# Reading side-chain replacements in a nanobody against a methyltransferase domain protein

The target is a methyltransferase type 11 domain-containing protein from Chromobacteriaceae.

Target sequence: MLSNSVATFSLYSDLYARFRPAYPEALYQWLLPQCSEYERAWDCATGNGQTAVRLGDSFARVDATDISSAQLGQAEAHNQVYYRECPAEVTPFDDASFDLITVSQALHWFHFPSFWPEVGRVLKPGGVFAAWGYHLCRVSPEVDRAAAILTSIIEPFWSSRCQILWDGYSTAGCPLPALETPELAIECDWTLEQYLGFLNTLSASKLCKQTLGEHVLDDASGRIARAWGDGEQPRRVGMPLSLLVARRPLS

Starting nanobody (VHH): QVQLVETGGGLVQPGGSLRLSCTASGYAVSENMMNWVRQAPGKGLEWLSGITARGGEAYYVDSVKGRFTISRDNAKNTLYLQMNSLQPDDTAVYFCARVEGGMFDVGFGYWGQGTQVTVSS

This is the structural model for those sequences.
């Protein structure tokens, strides 16, 4: 079992790279005007650097951090982006360094009693904090009903911290005054292979298979395939974003 | 920072019982799926049992089903394995392990030091 976990972890990292969607440009088009200056941003828990690279187009400097040296080793290069291994909750940054702090797909994992004071320390007065993430897909009523069978089977295997993301970050305890945010979603055109591939890369799916057997999701996957129809025909897949944006008051 | 400490191992006769404990610090045992794993002399690691974070559902490998019971006490931040009807083949070092990972990554990221269980006449 444990040996299979290590091998499974490696394999799913490769699959994740193939099926990971990009965050919508509309997110940045809305977010960036909320900033008053564009000197320096911190992309916290940057992963492969998707957000950091996009911010590099707008900021003079982006500091991009992650605790995973493996993720940082695969991160996309950009002349304005500086990658560093460090935790979210304790950083080498000076007080009042950043105009913008971003956290994509990761906020719900942080130790909030340590994280929020660090945000308050390094964010400039008037600076913006933004966090977002996505959960599950919407395709069509028929596909979604079939997918609900799969998602109900894997549901016990999610970390309890995922509820923080699913509730729109309302329980994250951000101490900064929140801004009103738009309704945004990732929109992808995926084949059946891409859709099932994405579902199988979820940590809850991996744990479920590891615990109950490799084939435990096969019947549910077959139901999705029947609802999809022609598997080569792409369908529009929507992933609503949970979005928390807040501003540090001026002095 | 994060630490898991197993206790409760020892020497027991065939047919006996032991209760293992795994006390966590630095995080709550209810946050992620928690597991018991063992390593017999000269063998690889064998997953025995897990308890899910959401709903507290317990799962077992067939060889221990009916004899072992996993549970957790969130107030004491402790994971348990009640082991009954122990046999010599159950002799091993027993570890508790927490599943780590985000939305996509998964693996055992934190391990205890292990506790020895010896079943012998």
């Amino acid at each position: 079992m444990l040996s299979n976990s290590v091998a499974t972890f490696s394999l799913y990292s490769d699959l994740y790279a193939r099926f990971r969607p990009a965050y919508p440009e509309a997110l940045y088009q809305w977010l960036l005007p909320q900033c008053s200056e564009y000197e320096r941003a911190w992309d916290c828990a940057t992963g492969n650097g998707q957000t950091a690279v996009r911010l590099g187009d707008s900021f003079a400097r982006v500091d991009a951090t992650d605790i995973s040296s493996a993720q940082l080793g695969q991160a996309e290069a950009h002349n304005q982006v500086y990658y560093r291994e460090c935790p979210a909750e304790v950083t080498p940054f000076d007080d009042a360094s950043f105009d913008l702090i971003t956290v994509s797909q990761a906020l719900h994992w942080f130790h909030f009693p340590s994280f929020w004071p660090e945000v308050g320390r390094v964010l400039k007065p008037g600076g913006v904090f933004a966090a977002w993430g996505y959960h599950l897909c919407r395709v069509s009523p028929e596909v979604d009903r079939a997918a609900a069978i799969l998602t109900s089977i894997i549901e016990p295997f999610w970390s309890s911290r995922c509820q923080i993301l699913w509730d729109g970050y309302s329980t994250a305890g951000c101490p900064l005054p929140a801004l009103e945010t738009p309704e945004l979603a990732i929109e992808c055109d995926w084949t059946l292979e891409q859709y099932l591939g994405f579902l199988n890369t979820l940590s809850a799916s991996k744990l479920c298979k590891q615990t109950l057997g490799e084939h435990v999701l096969d019947d549910a996957s077959g139901r999705i395939a029947r609802a999809w129809g022609d598997g080569e025909q792409p369908r529009r897949v929507g992933m609503p974003l949970s979005l928390l944006v807040a501003r540090r008051p001026l002095s | 920072q994060v630490q898991l400490v197993e206790t409760g191992g020892g020497l027991v006769q065939p047919g006996g019982s032991l209760r293992l404990s795994c006390t966590a610090s630095g995080y709550a045992v209810s946050e992620n799926m928690m597991n018991w794993v063992r390593q017999a002399p000269g063998k690889g690691l064998e997953w025995l049992s897990g308890i899910t974070a959401r709903g507290g559902e317990a799962y077992y490998v067939d060889s221990v089903k009916g004899r072992f019971t996993i549970s957790r006490d969130n107030a004491k931040n402790t994971l348990y394995l009640q082991m009954n009807s122990l046999q010599p083949d159950d002799t091993a070092v027993y570890f508790c392990a927490r599943v780590e990972g985000g939305m996509f990554d998964v693996g055992f990221g934190y391990w205890g030091q292990g506790t020895q269980v010896t079943v012998s006449s």

Numbering is sequential along each chain, with no antibody scheme. The nanobody's CDR1 and CDR2 loops meet target residues E155 to R161, a stretch with charged ends and a proline and aromatic rings between them. CDR3 lies against a second target stretch, F198 to L207.

All structures and binding effects here are computed rather than measured, and may be mistaken. Each variant is built on and compared with the template, the best design so far.

## 1. T52Y+E57Q

In CDR2, T52 rests against target P156 and F157, and E57 also touches that proline. As a result of T52Y+E57Q, predicted affinity decreases.

The variant has no reliable pose, so its contacts are unknown. Tyrosine may fit poorly where the compact threonine sits, but the two effects cannot be separated. The template stays.

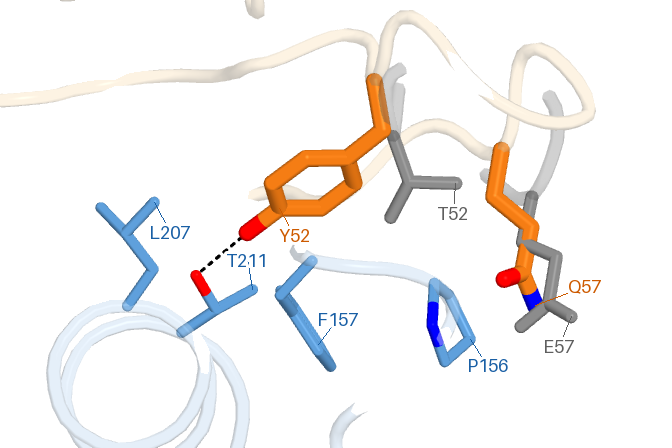
T52Y+E57Q beside target P156, F157, L207 and T211, with old side chains gray, new ones orange and target residues blue. Only one of the repeated predictions is pictured each time, with dashes for its possible hydrogen bonds; the discussion ignores those that don't recur across predictions.

## 2. R54S+E57D

CDR2's R54 forms a salt bridge with target E155, hydrogen-bonds to Q163 and the P156 backbone, and lies against W158 and W166. Binder E57 touches target P156. R54S+E57D is a predicted loss for binding.

No dependable pose emerges. Serine lacks arginine's charge and reach, a plausible cause, though the shorter aspartate may contribute. Neither replacement is kept.

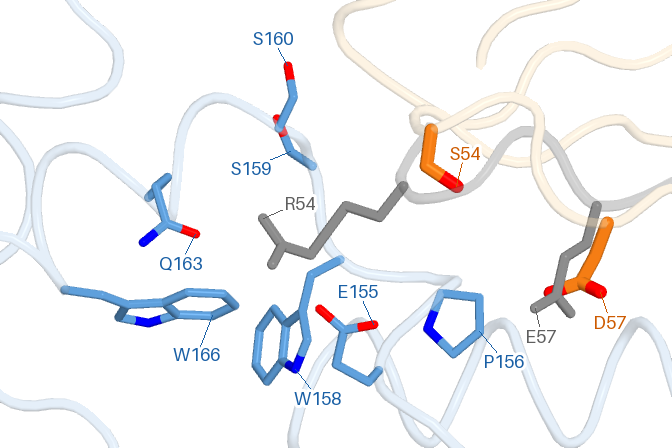
R54S+E57D laid onto the template's pose, near target E155, P156, W158, Q163 and W166.

## 3. T52H

Histidine alone replaces the threonine that meets target P156 and F157. The predicted affinity for T52H is sharply down.

The new ring cannot be placed with confidence. This single replacement shows that position 52 is sensitive, perhaps because the target's rings leave little room for another. Threonine stays.

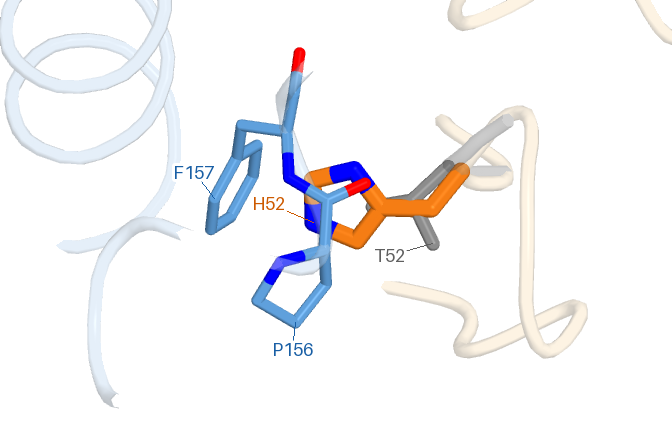
T52H beside target P156 and F157.

## 4. G107S+F108Y

In CDR3, G107 only grazes target F9, and F108 hardly reaches target S5. As a result of G107S+F108Y, predicted affinity increases.

S107 now packs against target F9, while Y108 brushes target A7. Binder M33 gains contact with target L207, and binder V106 shifts from that leucine to target S203. Serine may fill a small gap and steady the loop, although tyrosine could share the credit. This variant becomes the template.

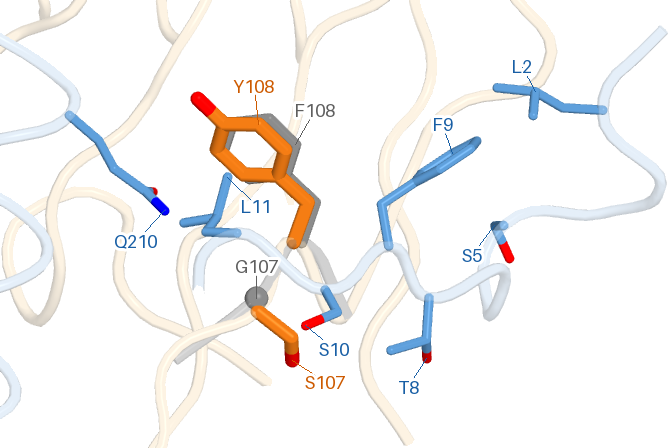
G107S+F108Y among target L2, S5, T8, F9, S10, L11 and Q210.

## 5. S107L

Leucine replaces the CDR3 serine lying against target F9. S107L is a large predicted loss for binding.

The pose is uncertain. An aromatic neighbor might seem to invite a hydrophobic side chain, but a space that accepts serine may be too tight for leucine. The template keeps S107.

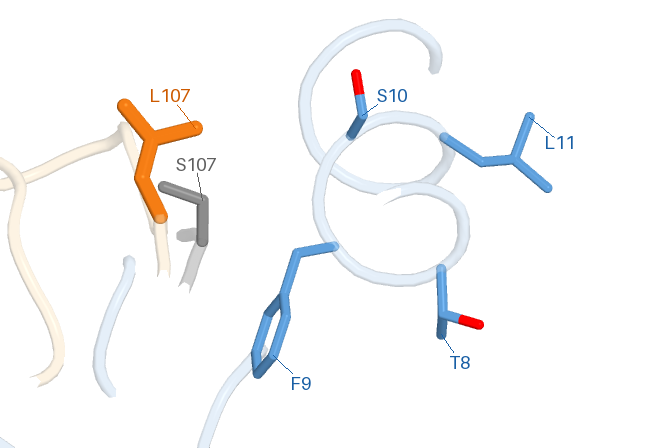
S107L beside target T8, F9, S10 and L11.

## 6. V99L+S107D

Within CDR3, V99 touches target L207 and S107 touches target F9. For V99L+S107D, computed affinity is far down.

There is no trustworthy pose to inspect. Aspartate may bring a poorly solvated charge beside the aromatic ring, or the longer side chain at 99 may crowd its partner. Both are dropped.

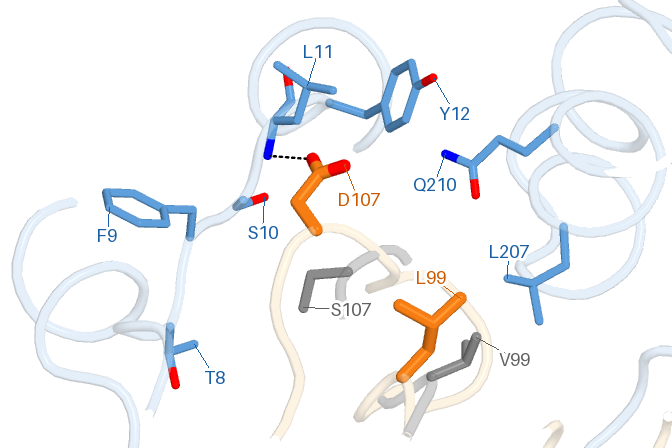
V99L+S107D near target F9, Y12, L207 and Q210.

## 7. E31Q+F104Y

CDR1's E31 forms a salt bridge with target R161, and its backbone hydrogen-bonds to target S159 and S160. CDR3's F104 nestles against target F198, T201 and L202, with a backbone hydrogen bond to K206. As a result of E31Q+F104Y, predicted affinity decreases greatly.

The new contacts cannot be read reliably. Glutamine removes the salt bridge's negative charge, and tyrosine adds a hydroxyl in largely nonpolar surroundings. Either could be costly, and the template is unchanged.

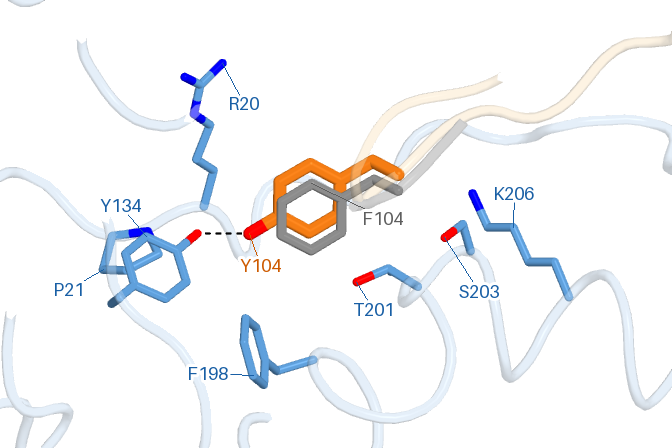
F104Y among target R20, P21, Y134, F198, T201, S203 and K206.

## 8. E31N+Y108F

Binder E31 pairs with target R161, while CDR3's Y108 makes only glancing contact with target A7. E31N+Y108F is a heavy loss for modelled binding.

No convincing pose is found. The starting design docks with F108, so suspicion falls on the lost charge at 31, a feature shared with variant 7, though neither variant isolates it. E31 and Y108 remain.

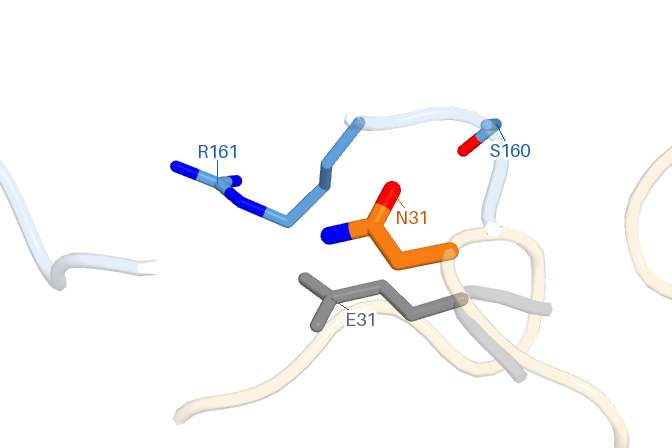
E31N beside target S160 and R161.

## 9. T52N

Asparagine takes the CDR2 position next to target P156 and F157. The prediction for T52N puts affinity steeply down.

Its placement is unresolved. Asparagine is only slightly larger than threonine, so bulk alone seems an incomplete explanation. Tyrosine, histidine and asparagine all lack threonine's beta branch and methyl group, which may suit these nonpolar rings. T52 is retained.

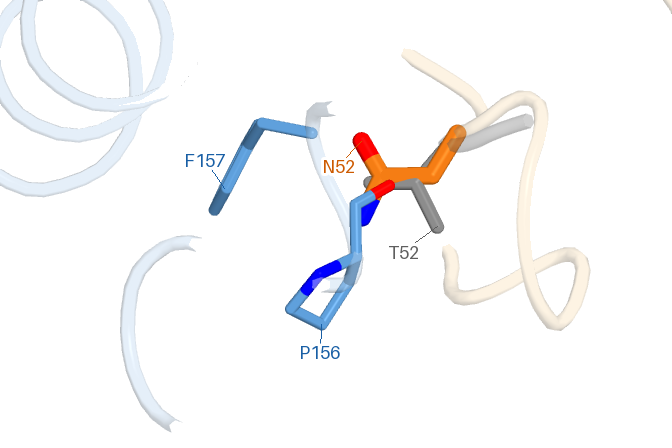
T52N beside target P156 and F157.

## 10. M33W+G101V

CDR1's M33 lies among target F157, L207 and T211, and CDR3's G101 just reaches target W109. As a result of M33W+G101V, expected affinity decreases sharply.

The variant cannot be docked with confidence. Rigid tryptophan may not fit where flexible methionine does, and valine may restrict the CDR3 backbone. Neither is carried forward.

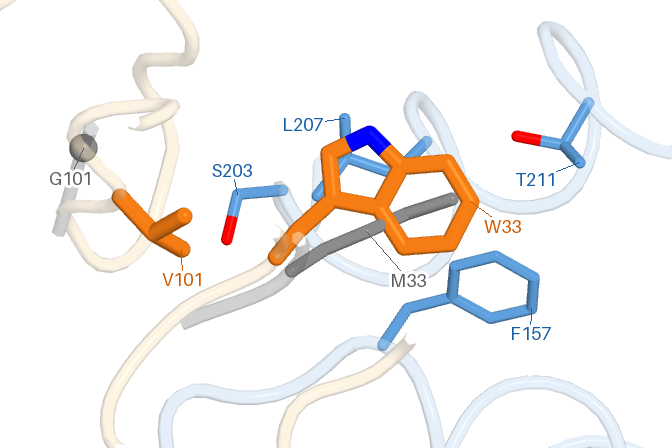
M33W+G101V near target F157, S203, L207 and T211.

## 11. M33L+F104V

Binder M33 contacts target F157, L207 and T211, while binder F104 contacts target F198, T201 and L202. M33L+F104V is a major predicted loss for binding.

Again the pose is unreliable. Both replacements remain hydrophobic, which suggests that shape matters: leucine branches where methionine extends, and valine fills much less space than phenylalanine. The template stands.

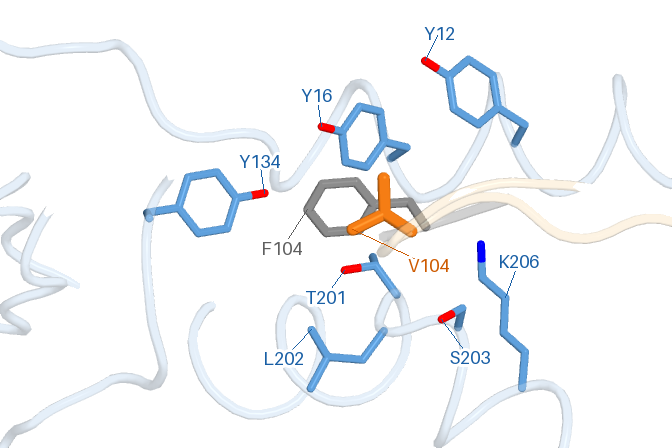
F104V among target Y12, Y16, Y134, T201, L202, S203 and K206.

## 12. E57L+Y110N

CDR2's E57 leans on target P156, while CDR3's Y110 has no consistent target contact. For E57L+Y110N, predicted affinity is up.

L57 keeps the proline contact, and N110 likewise finds no steady partner. Target L207 regains binder V106 and loses binder M33. Leucine plausibly suits the nonpolar proline ring better than the polar glutamate, glutamine or aspartate. Any contribution from N110 is unexplained by the contacts. Both replacements enter the template.

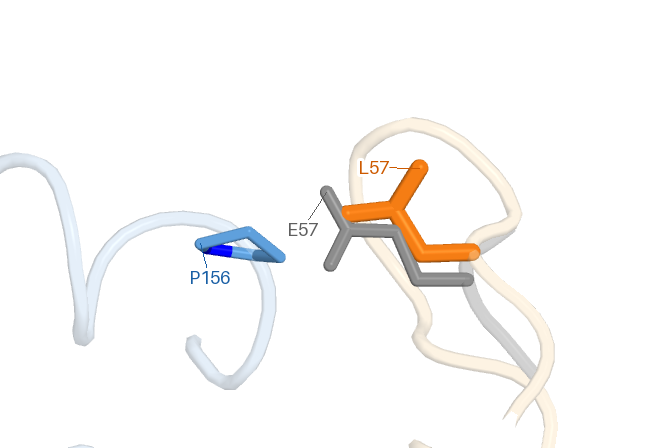
E57L beside target P156.

## 13. G101Y

With no side chain, CDR3's G101 only skims target W109. As a result of G101Y, predicted affinity increases.

Y101 packs against target W109, F157, W158, S159 and L207 and hydrogen-bonds to the F157 backbone. Binder E31 adds backbone hydrogen bonding to target S160, and binder M33 recovers target L207. In exchange, binder M103 and F104 lose target W158 and T201, respectively. The ring probably fills a hydrophobic hollow that glycine leaves empty. The valine in variant 10 may have had an unsuitable shape or been masked by M33W. Y101 joins the template.

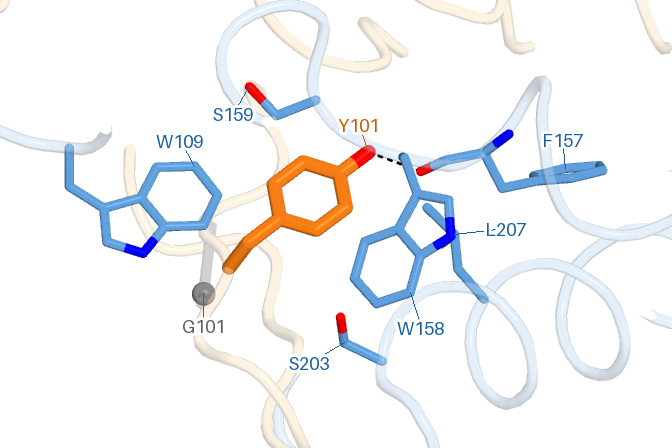
G101Y among target W109, F157, W158, S159, S203 and L207.

## 14. Y101L

Binder Y101 spans target W109, F157, W158, S159 and L207, with a hydrogen bond to the F157 backbone. Y101L is predicted to be roughly binding-neutral.

L101 retains only target W158 and S159, and framework W47 loses target L2. The thinner contacts do not explain the level outcome. Partly filling the hollow may suffice, with neither the ring nor its hydrogen bond essential. The template keeps Y101.

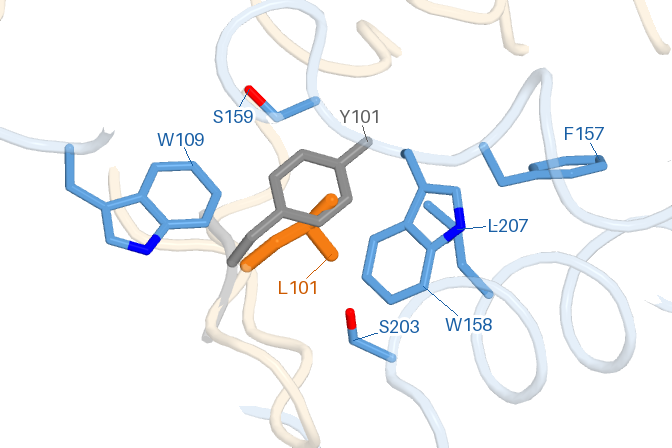
Y101L among target W109, F157, W158, S159, S203 and L207.

## What this target wants from a binder

The best design is variant 13, carrying E57L+G101Y+G107S+F108Y+Y110N. Its predicted binding is far better than the starting nanobody's, and its interface is modelled with confidence.

Final sequence: QVQLVETGGGLVQPGGSLRLSCTASGYAVSENMMNWVRQAPGKGLEWLSGITARGGLAYYVDSVKGRFTISRDNAKNTLYLQMNSLQPDDTAVYFCARVEYGMFDVSYGNWGQGTQVTVSS

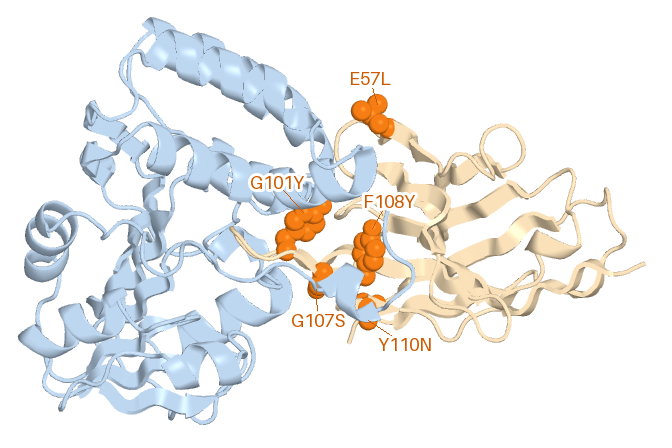
The whole final complex, with the target pale blue, the binder pale orange and side chains that differ from the start as orange spheres.

The predictions favor complementary charges at both ends of the target's E155 to R161 stretch: binder R54 for target E155, and binder E31 for target R161. Around target P156 and F157, they favor close nonpolar packing from threonine at 52, methionine at 33 and probably leucine at 57, alongside the binder's untested Y59.

In CDR3, they favor a sizeable hydrophobic side chain at 101, either tyrosine or leucine, phenylalanine at 104 against target F198 and L202, valine at 99, and a small serine at 107 beside Y108. That tyrosine ends up against target L2 and F9, as does framework W47. Binder G102 and M103 hold target S203 through backbone hydrogen bonds, though no variant tests them.

The clearest things to avoid are histidine or asparagine at 52 and leucine at 107. On the weaker evidence of paired replacements, the predictions also disfavor removing the charges at 31 and 54, adding one at 107, or reshaping the hydrophobic side chains at 33, 99 and 104. Overall, they favor preserving closely fitted contacts and filling nearby gaps with side chains sized to the space.